A small helical binder at this site had to cover exposed aromatic and aliphatic side chains while also accommodating the amides, charges and backbone groups around them, which are costly to strip of water without a new partner. The target was an NlpC/P60 domain-containing protein from Bacteroidia, possibly one domain of a longer chain. Every structure and outcome here reflects how a structure prediction model saw the interface, and nothing was measured at the bench.

Target sequence: MKSLQRILWVLFTAFTLLFFSCSKKQIPVSSGQYTPAAANAEMQHFMNGGVERNLDTGRKKPKQIIRTAGKYIGTPHCMGGTTKKCMDCSGLTYVSFAKHKITIPRNSQEQARYGQIIFNPGDLKKGDLVFFTKSYSTSDYITHVGIYLGNGKFIHASTSNGVIETPLNNPWWGQRFVFGTRVF

Starting binder, a 63-residue minibinder: MTARERRREELRLEMFEFYLELRLYMTPADIAELNRLYKSGTPEEMERLLARLYEKYRPYAGQ

Predicted starting complex, target first:
């Protein structure tokens, strides 16, 4: 009969009113309680190392770096690699610049500290570096890097496909894109 | 470096930090304006933008 459902409904509404009243209590305004400490710690660690450092590219042009990176298409992925046998994401950028006597850091997070920051993908130009977060589990904020080719595409050494060209509007990579840098 | 130039660089870093924290909640229009002023804004324009962005995005801060 409906008597039990009415009792249950009254108890449910009374419980939701009490729950609703309790849920209106503000979380204390201490910064540590409303901010996920681990996520902010990774970003803060990145920020503390500085950004927009100058990179001396001499007289080299973006096209030269892009052409060199293109020679590695099809190279399989491996952590720490910098050769046609295998390479990782920052290894591709590292070796592509090194072939032109330009030294950049070995890992992607330190590479992200160099060049003029570009927030809007529409303002990217050929040769800009493109940086991503959360592409794998790590304590680093910046986890992946590629070279922008123009026309909405970048070249990178992916874990699953090796060195390939990928659209920046790919849903998985687009969600992880953070910013680009212009070093030229 | 002049005091004005130093202030501009401080504001550029503040704008970048704001972006990193809140980018997933920001509208494309706000990202475009932040990017525009980051490149070529005056300190006064940057201060006004940051004041507006702080107020607009306060509910999302610390998410």
């Amino acid at each position: 009969m409906k008597s039990l459902q009415r009792i249950l409904w009254v108890l449910f509404t009374a419980f939701t009113l009490l729950f609703f009243s309790c849920s209106k209590k503000q979380i204390p305004v201490s910064s540590g309680q409303y901010t996920p400490a681990a996520a902010n710690a990774e970003m803060q660690h990145f920020m503390n190392g500085g950004v927009e450092r100058n990179l001396d590219t001499g007289r080299k042009k973006p096209k030269q770096i892009i052409r060199t990176a293109g020679k590695y298409i099809g190279t399989p992925h491996c952590m720490g690699g910098t050769t046609k046998k295998c390479m990782d994401c920052s290894g591709l950028t590292y070796v592509s610049f090194a072939k032109h006597k330009i030294t950049i850091p070995r890992n992607s997070q330190e590479q992200a500290r160099y060049g003029q920051i570009i927030f809007n993908p529409g303002d990217l130009k050929k040769g800009d570096l493109v940086f991503f977060t959360k592409s794998y589990s790590t304590s680093d904020y910046i986890t992946h890097v590629g070279i922008y080719l123009g026309n909405g595409k970048f070249i990178h050494a992916s874990t699953s496909n090796g060195v390939i060209e990928t659209p920046l509007n790919n849903p998985w990579w687009g969600q992880r894109f953070v910013f680009g840098t212009r070093v030229f | 470096m002049t005091a004005r130039e130093r202030r501009r660089e401080e504001l550029r870093l503040e704008m970048f930090e704001f972006y990193l924290e809140l980018r997933l909640y920001m509208t494309p229009a706000d990202i475009a304006e932040l990017n525009r002023l980051y490149k070529s804004g005056t300190p006064e324009e940057m201060e006004r933008l940051l004041a507006r962005l702080y107020e607009k995005y306060r509910p999302y801060a610390g998410q």

At the start, binder helix 1 laid F16, Y19 and L20 across a hydrophobic surface that included target M43, M47, F119 and F179, while binder R12 formed a salt bridge with target E52. Helix 2 surrounded target F119 with I31, L34, N35 and Y38. Each step made one or more substitutions in the template, the best design so far, and was compared with it.

Step 1 was L20H, which came out ahead in the prediction. The helix 1 leucine had rested against target M43, M47, Y141 and F179. Histidine kept M43 and Y141 as neighbors and hydrogen-bonded to target N40 and Y141, suggesting that this edge of the patch suited a ring with polar atoms. The pose also shifted: binder F16 traded target F46 and V51 for M43 and Y141, and binder Y38 lost its hydrogen bond to target E52. The variant became the template.

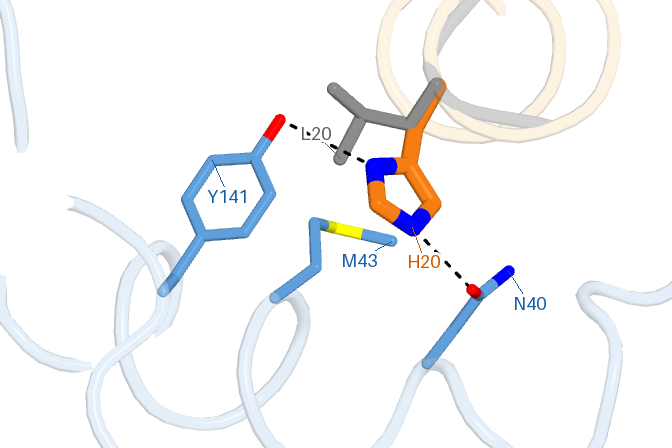
L20H beside target N40, M43 and Y141, with the old side chain gray, the new one orange and target residues blue. Here and below, any dashes link polar atoms that lie close in one sampled model; the text follows the consensus of the predictions, so the two can differ.

Step 2, Y19S+E21H, left the binder far less likely to bind, by the model. Binder Y19 had covered target F119 and V178 and hydrogen-bonded to the V178 backbone, whereas binder E21 had only grazed the target. The variant could not be placed reliably. Losing the ring was the more plausible cause, though the two substitutions were not separated.

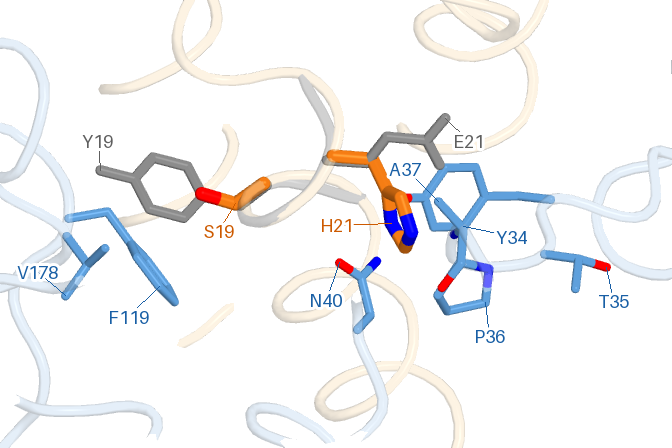
Y19S+E21H with target Y34, P36, N40, F119 and V178.

In step 3, E21K came out level with the template in the prediction. Lysine reached target N40, while the pose shifted and binder Y54 lost contact with target Y34. This peripheral helix 1 position apparently tolerated a reversal of charge, but the template stayed as it was.

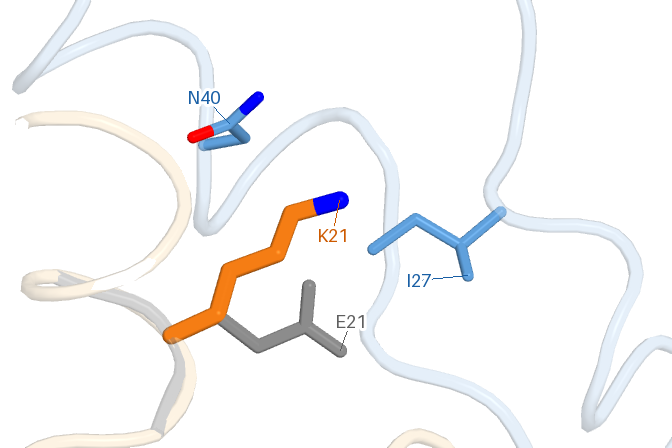
E21K with target I27 and N40.

Step 4 introduced N35W, and the design fell far behind in the prediction. The helix 2 asparagine had sat against target F119 and N120, hydrogen-bonding to the F119 backbone and to target D123. With tryptophan, no dependable complex emerged. The indole was probably too large for such a close approach to the target's backbone.

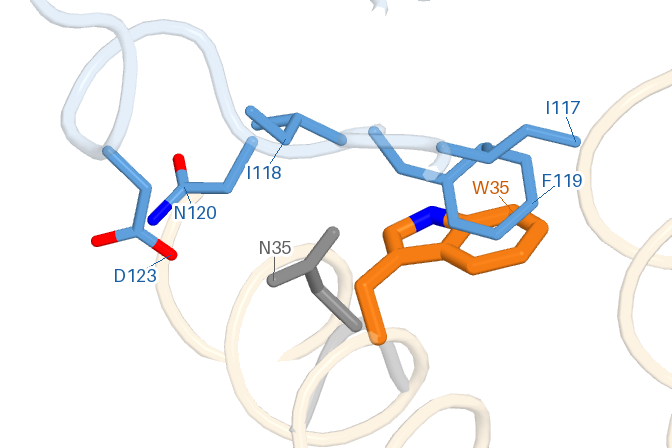
N35W with target I118, F119, N120 and D123.

With E17L+Y19A+R23Q+A32F, step 5 was much less likely to bind, by the model. In the template, binder E17 lay against target Y34, P36 and M43, and binder A32 just brushed target N120. Binder R23 hydrogen-bonded to the backbone of target Q175 and F177, which a shorter glutamine might not reach, and alanine again removed the ring at binder position 19. The variant had no trustworthy placement, and no one substitution could be blamed.

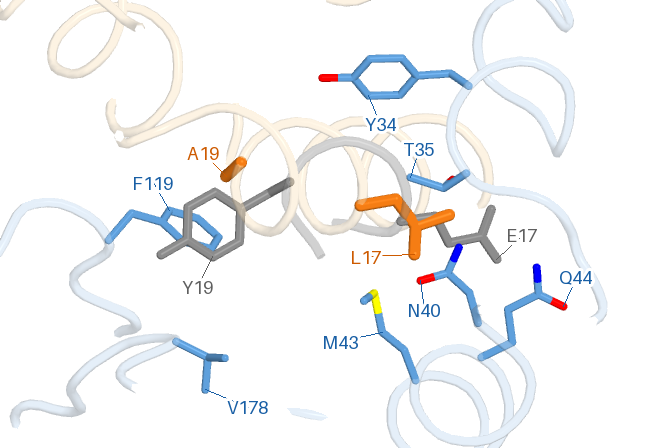
E17L+Y19A with target Y34, M43, F119 and V178.

Step 6 combined F18I+Y19S+L24I+R48K and came out far behind in the prediction. Binder F18 had touched target Y34, binder L24 had touched target Q175, and binder R48 had no lasting partner. Again the model settled on no arrangement. All three variants with a small residue at binder position 19 had behaved this way, hinting that target F119 and V178 needed cover, although each carried other changes.

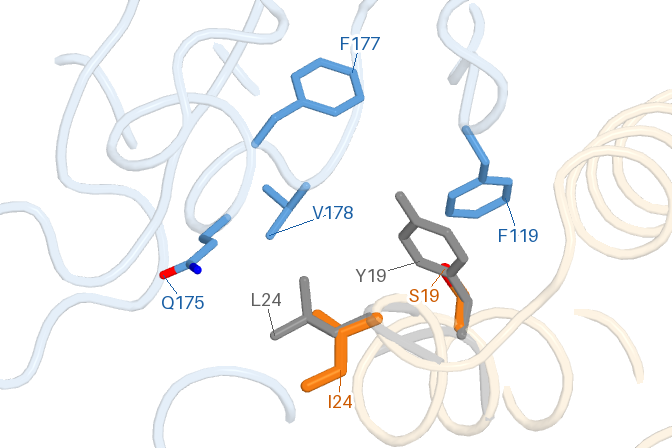
Y19S+L24I with target F119, Q175, F177 and V178.

Step 7, N35S+M46I, made the binder more likely to bind, by the model. Serine kept the hydrogen bond to the target F119 backbone and the contact with that residue, while giving up target N120 and D123. A short polar side chain may have fitted this tight spot more easily. Binder position 46, in helix 3, made no persistent target contact either way, but a contribution could not be excluded. Both substitutions entered the template.

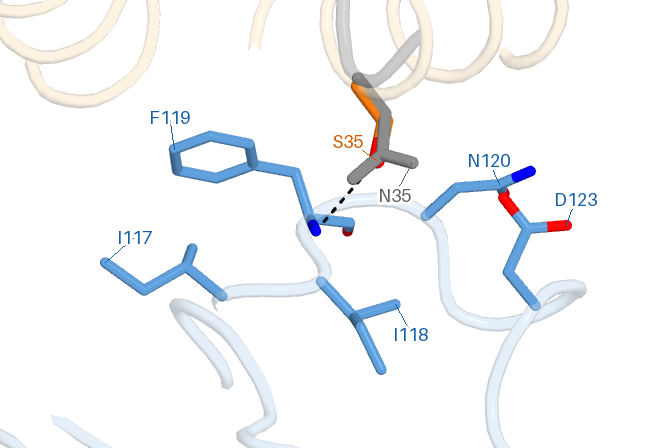
N35S with target I118, F119, N120 and D123.

For step 8, F16Y+E21R+I31V+Y38F, the prediction put the variant far behind. Binder Y16 contacted target F46, V51 and I117 but no longer M43 or Y141, and in the shifted pose binder H20 lost its hydrogen bond to target N40. Binder V31 and F38 kept their predecessors' partners, F38 adding target E52, and binder R21 stayed marginal. A hydroxyl in the hydrophobic center may have displaced helix 1, but this was not tested alone.

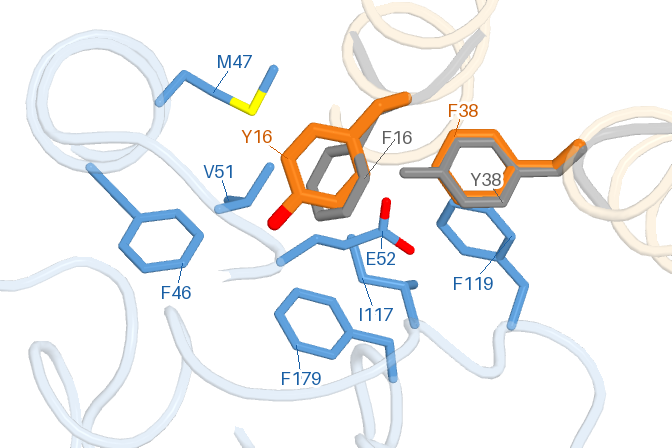
F16Y+Y38F with target F46, M47, V51, E52, I117, F119 and F179.

Step 9 brought L13A+Y19H+Y54R+G62E, which came out ahead in the prediction. Binder H19 still covered target F119 and V178 without tyrosine's backbone hydrogen bond, so the ring seemed to matter more than that bond. Binder A13 gave up leucine's contact with target M47, and the two helix 3 positions remained without regular target partners. Meanwhile binder F16 added target F46 and I117, and binder S35 gained a hydrogen bond to the target N120 backbone. Closer seating may explain the gain, which belonged to the set as a whole. All four were carried into the template.

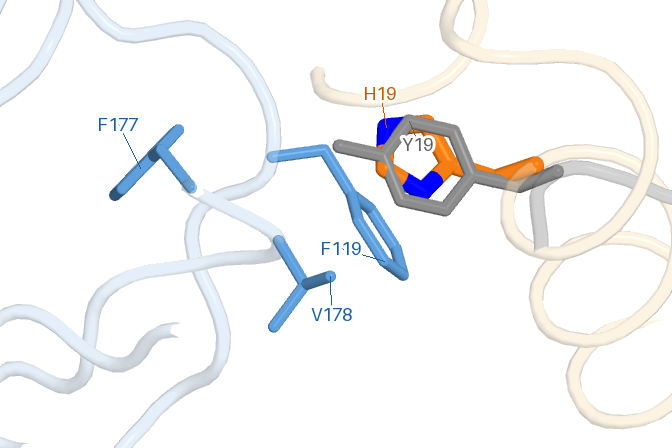
Y19H with target F119, F177 and V178.

After step 10, S35A+Q63E, the binder was far less likely to bind, by the model. Alanine lost serine's hydrogen bonds to the backbone of target F119 and N120 and only skimmed the surface. Binder I31 also left target F119, and binder K39 left target Q116. Since the binder's terminal residue 63 had no stable contact in either form, the missing hydroxyl was the likelier cause.

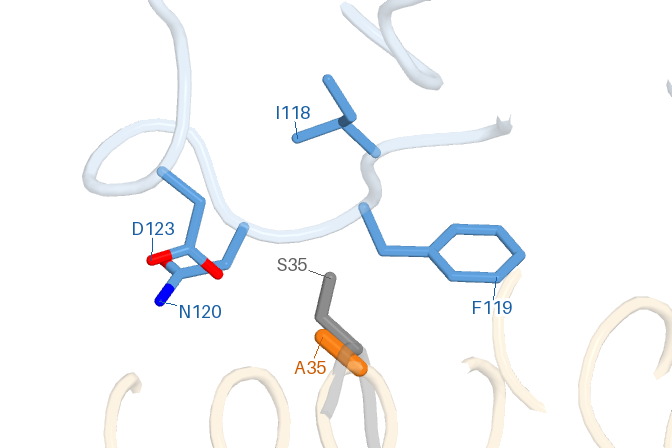
S35A with target I118, F119, N120 and D123.

Step 11, E17K+S35D, was about as likely to bind as the template, by the model. Binder K17 lay against target M43 just as glutamate had. Binder D35 preserved both backbone hydrogen bonds and added contact with target I118, but brought its negative charge near target D123, perhaps offsetting any benefit. Neither substitution was kept.

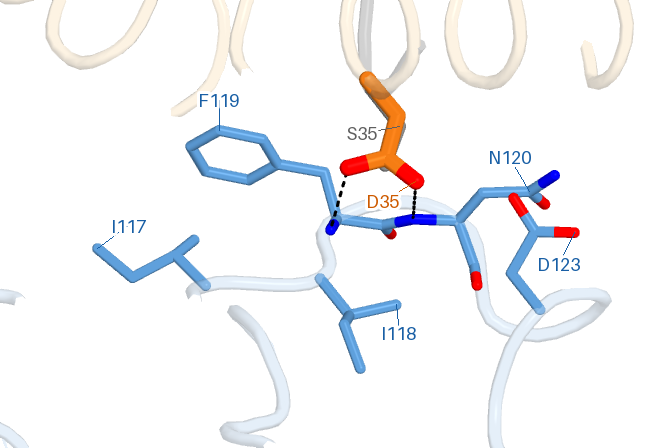
S35D with target I117, I118, F119, N120 and D123.

Step 12 tried R12L+A32E+L34I+S35A and landed far behind in the prediction, with no credible bound arrangement. Leucine could not reproduce the salt bridge from binder R12 to target E52, and alanine again removed the hydroxyl at binder position 35. Binder L34, which had touched target F119, was reshaped, and a charge arrived at binder position 32 near target N120. Their separate effects were unknown.

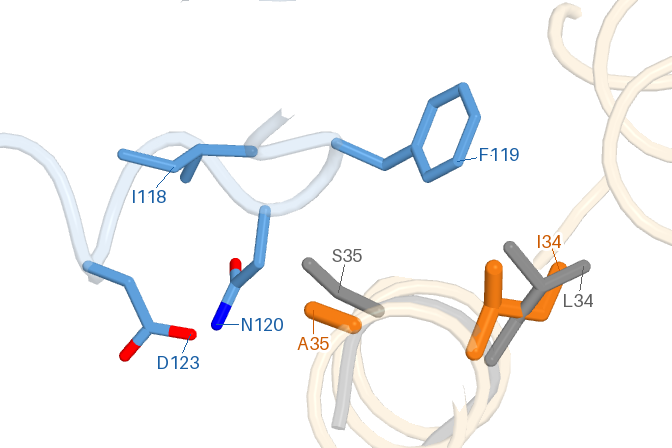
L34I+S35A with target I118, F119, N120 and D123.

In step 13, L24F+A32N proved much less likely to bind, by the model. Binder F24 still met target Q175, and binder N32 only brushed target N120 and D123. However, the pose moved: binder R23 came off target V178, and binder S35 lost both its hydrogen bond and its packing with target F119. Extra bulk at the rim may have pushed more important residues out of place.

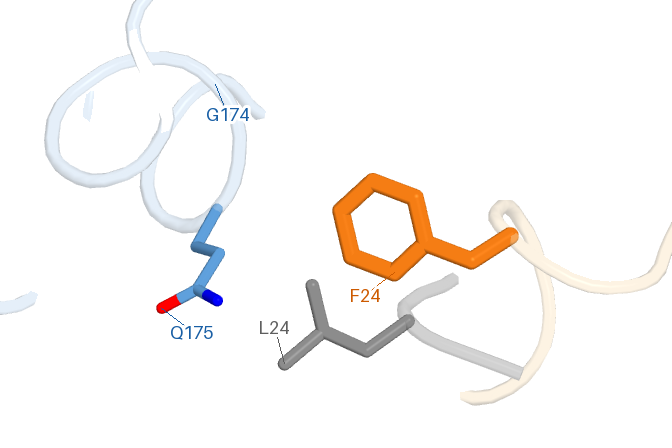
L24F with target G174 and Q175.

Step 14 was Y38V, and the prediction placed it far behind. The helix 2 tyrosine had spanned target I117 and F119, but valine reached only F119. As the pose shifted, binder F16 lost target M43, F46 and Y141. The large side chain at binder position 38 thus appeared to help hold helix 1 in position as well.

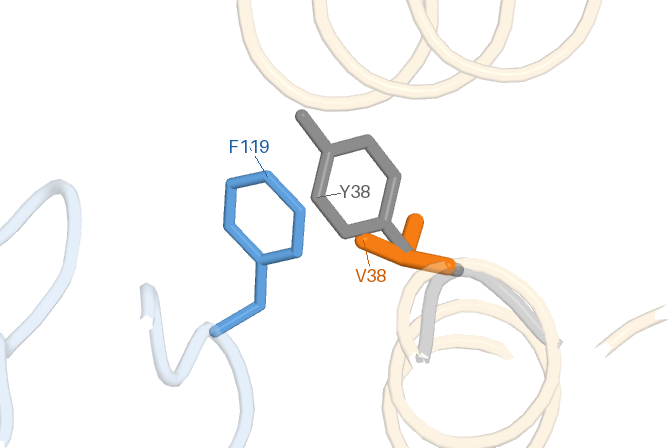
Y38V with target F119.

R12M+E21R+Y38F+K39R, in step 15, also came out far behind in the prediction. Binder M12 lost the salt bridge with target E52. Binder R21 lost the hydrogen bond that glutamate by then made to target N40, and binder S35 lost its bond to the target N120 backbone. Binder F38 retained target I117 and F119, and binder R39 added hydrogen bonds to target Q116 and the I117 backbone. These new bonds apparently did not repay the losses.

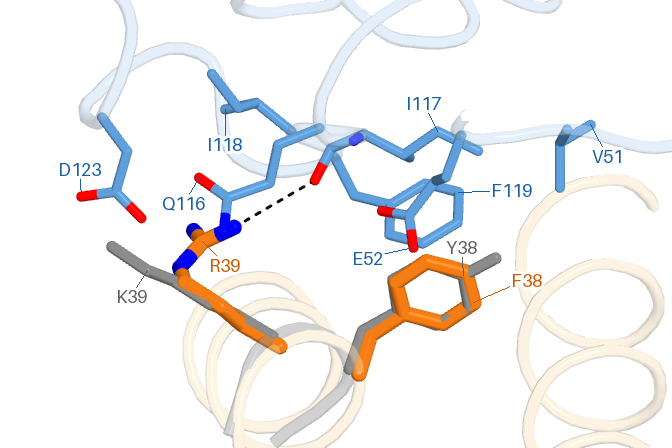
Y38F+K39R with target E52, Q116, I117 and F119.

Step 16, E17F+E21A+R23F+S35K, was far less likely to bind, by the model, and yielded no reliable complex. The substitutions removed the binder side chains that had hydrogen-bonded to target N40 and to two stretches of target backbone, Q175/F177 and F119/N120. They also put a ring where binder E17 had touched target M43. The combined polar losses were a plausible explanation.

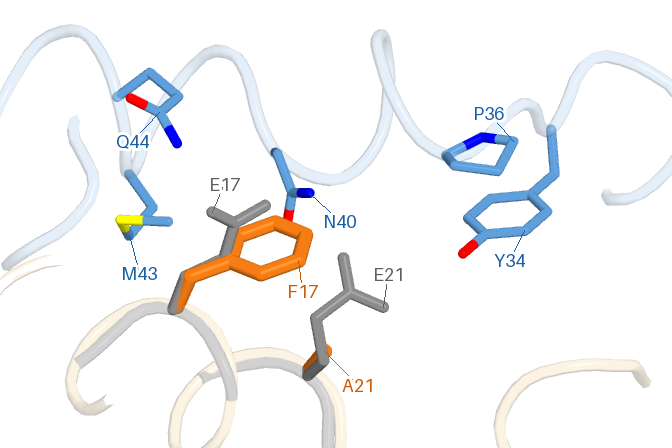
E17F+E21A with target Y34, P36, N40, M43 and Q44.

Step 17 made the substitution F16D, which fell far behind in the prediction. The phenylalanine had nestled among target M43, F46, M47, I117, F119, Y141 and F179, and with aspartate the model could not place the binder with any assurance. A small charged group would leave that pocket unfilled and be costly to bury.

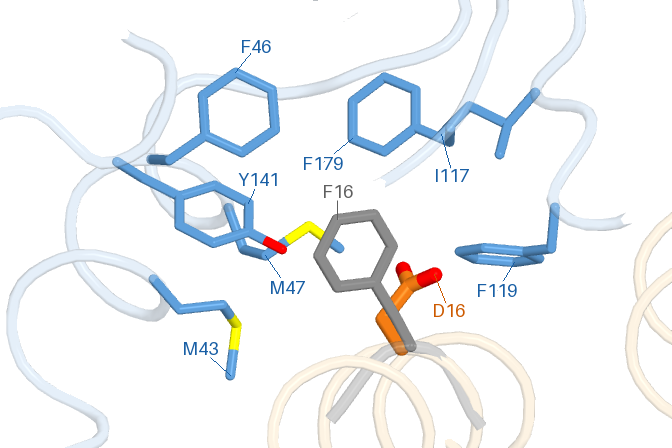
F16D with target M43, F46, M47, I117, F119, Y141 and F179.

The best design was the template from step 9, carrying L13A+Y19H+L20H+N35S+M46I+Y54R+G62E. It had a confidently modelled interface and was far more likely to bind than the starting design, by the model.

Final binder: MTARERRREELRAEMFEFHHELRLYMTPADIAELSRLYKSGTPEEIERLLARLREKYRPYAEQ

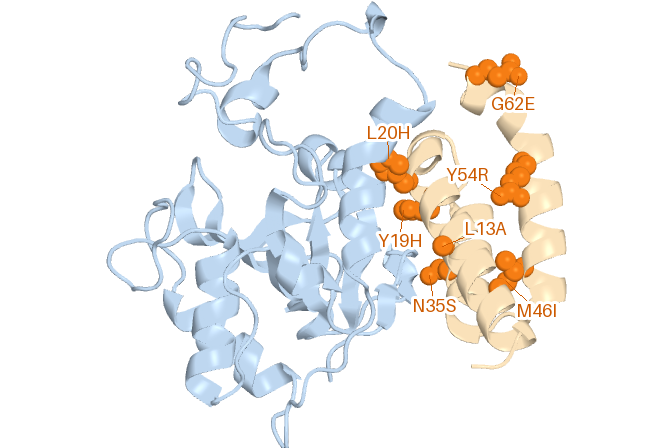
The final complex, with the target pale blue, the binder pale orange and side chains that differ from the start as orange spheres.

The predictions favored a hydrophobic center held in place by well-fitted polar contacts. Binder position 16 called for phenylalanine in the pocket lined by target M43, F46, M47 and F179. Position 19 favored a ring over target F119 and V178, position 20 a histidine able to hydrogen-bond to target N40, and position 38 a large side chain, tyrosine in the best design, across target I117 and F119. Binder position 35 suited a compact hydrogen-bonding residue against the target F119/N120 backbone, with serine in the best design and aspartate tolerated. Binder R12 opposite target E52 and binder R23 at the target Q175/F177 backbone looked worth keeping, though neither was changed alone.

The clearest things to avoid, by the model, were aspartate at binder position 16, tryptophan at 35 and valine at 38. Evidence from combined substitutions also argued against small residues at 19, alanine at 35 and added bulk at the 24/32 rim, while lysine at 17 or 21 could be tolerated but brought no predicted gain.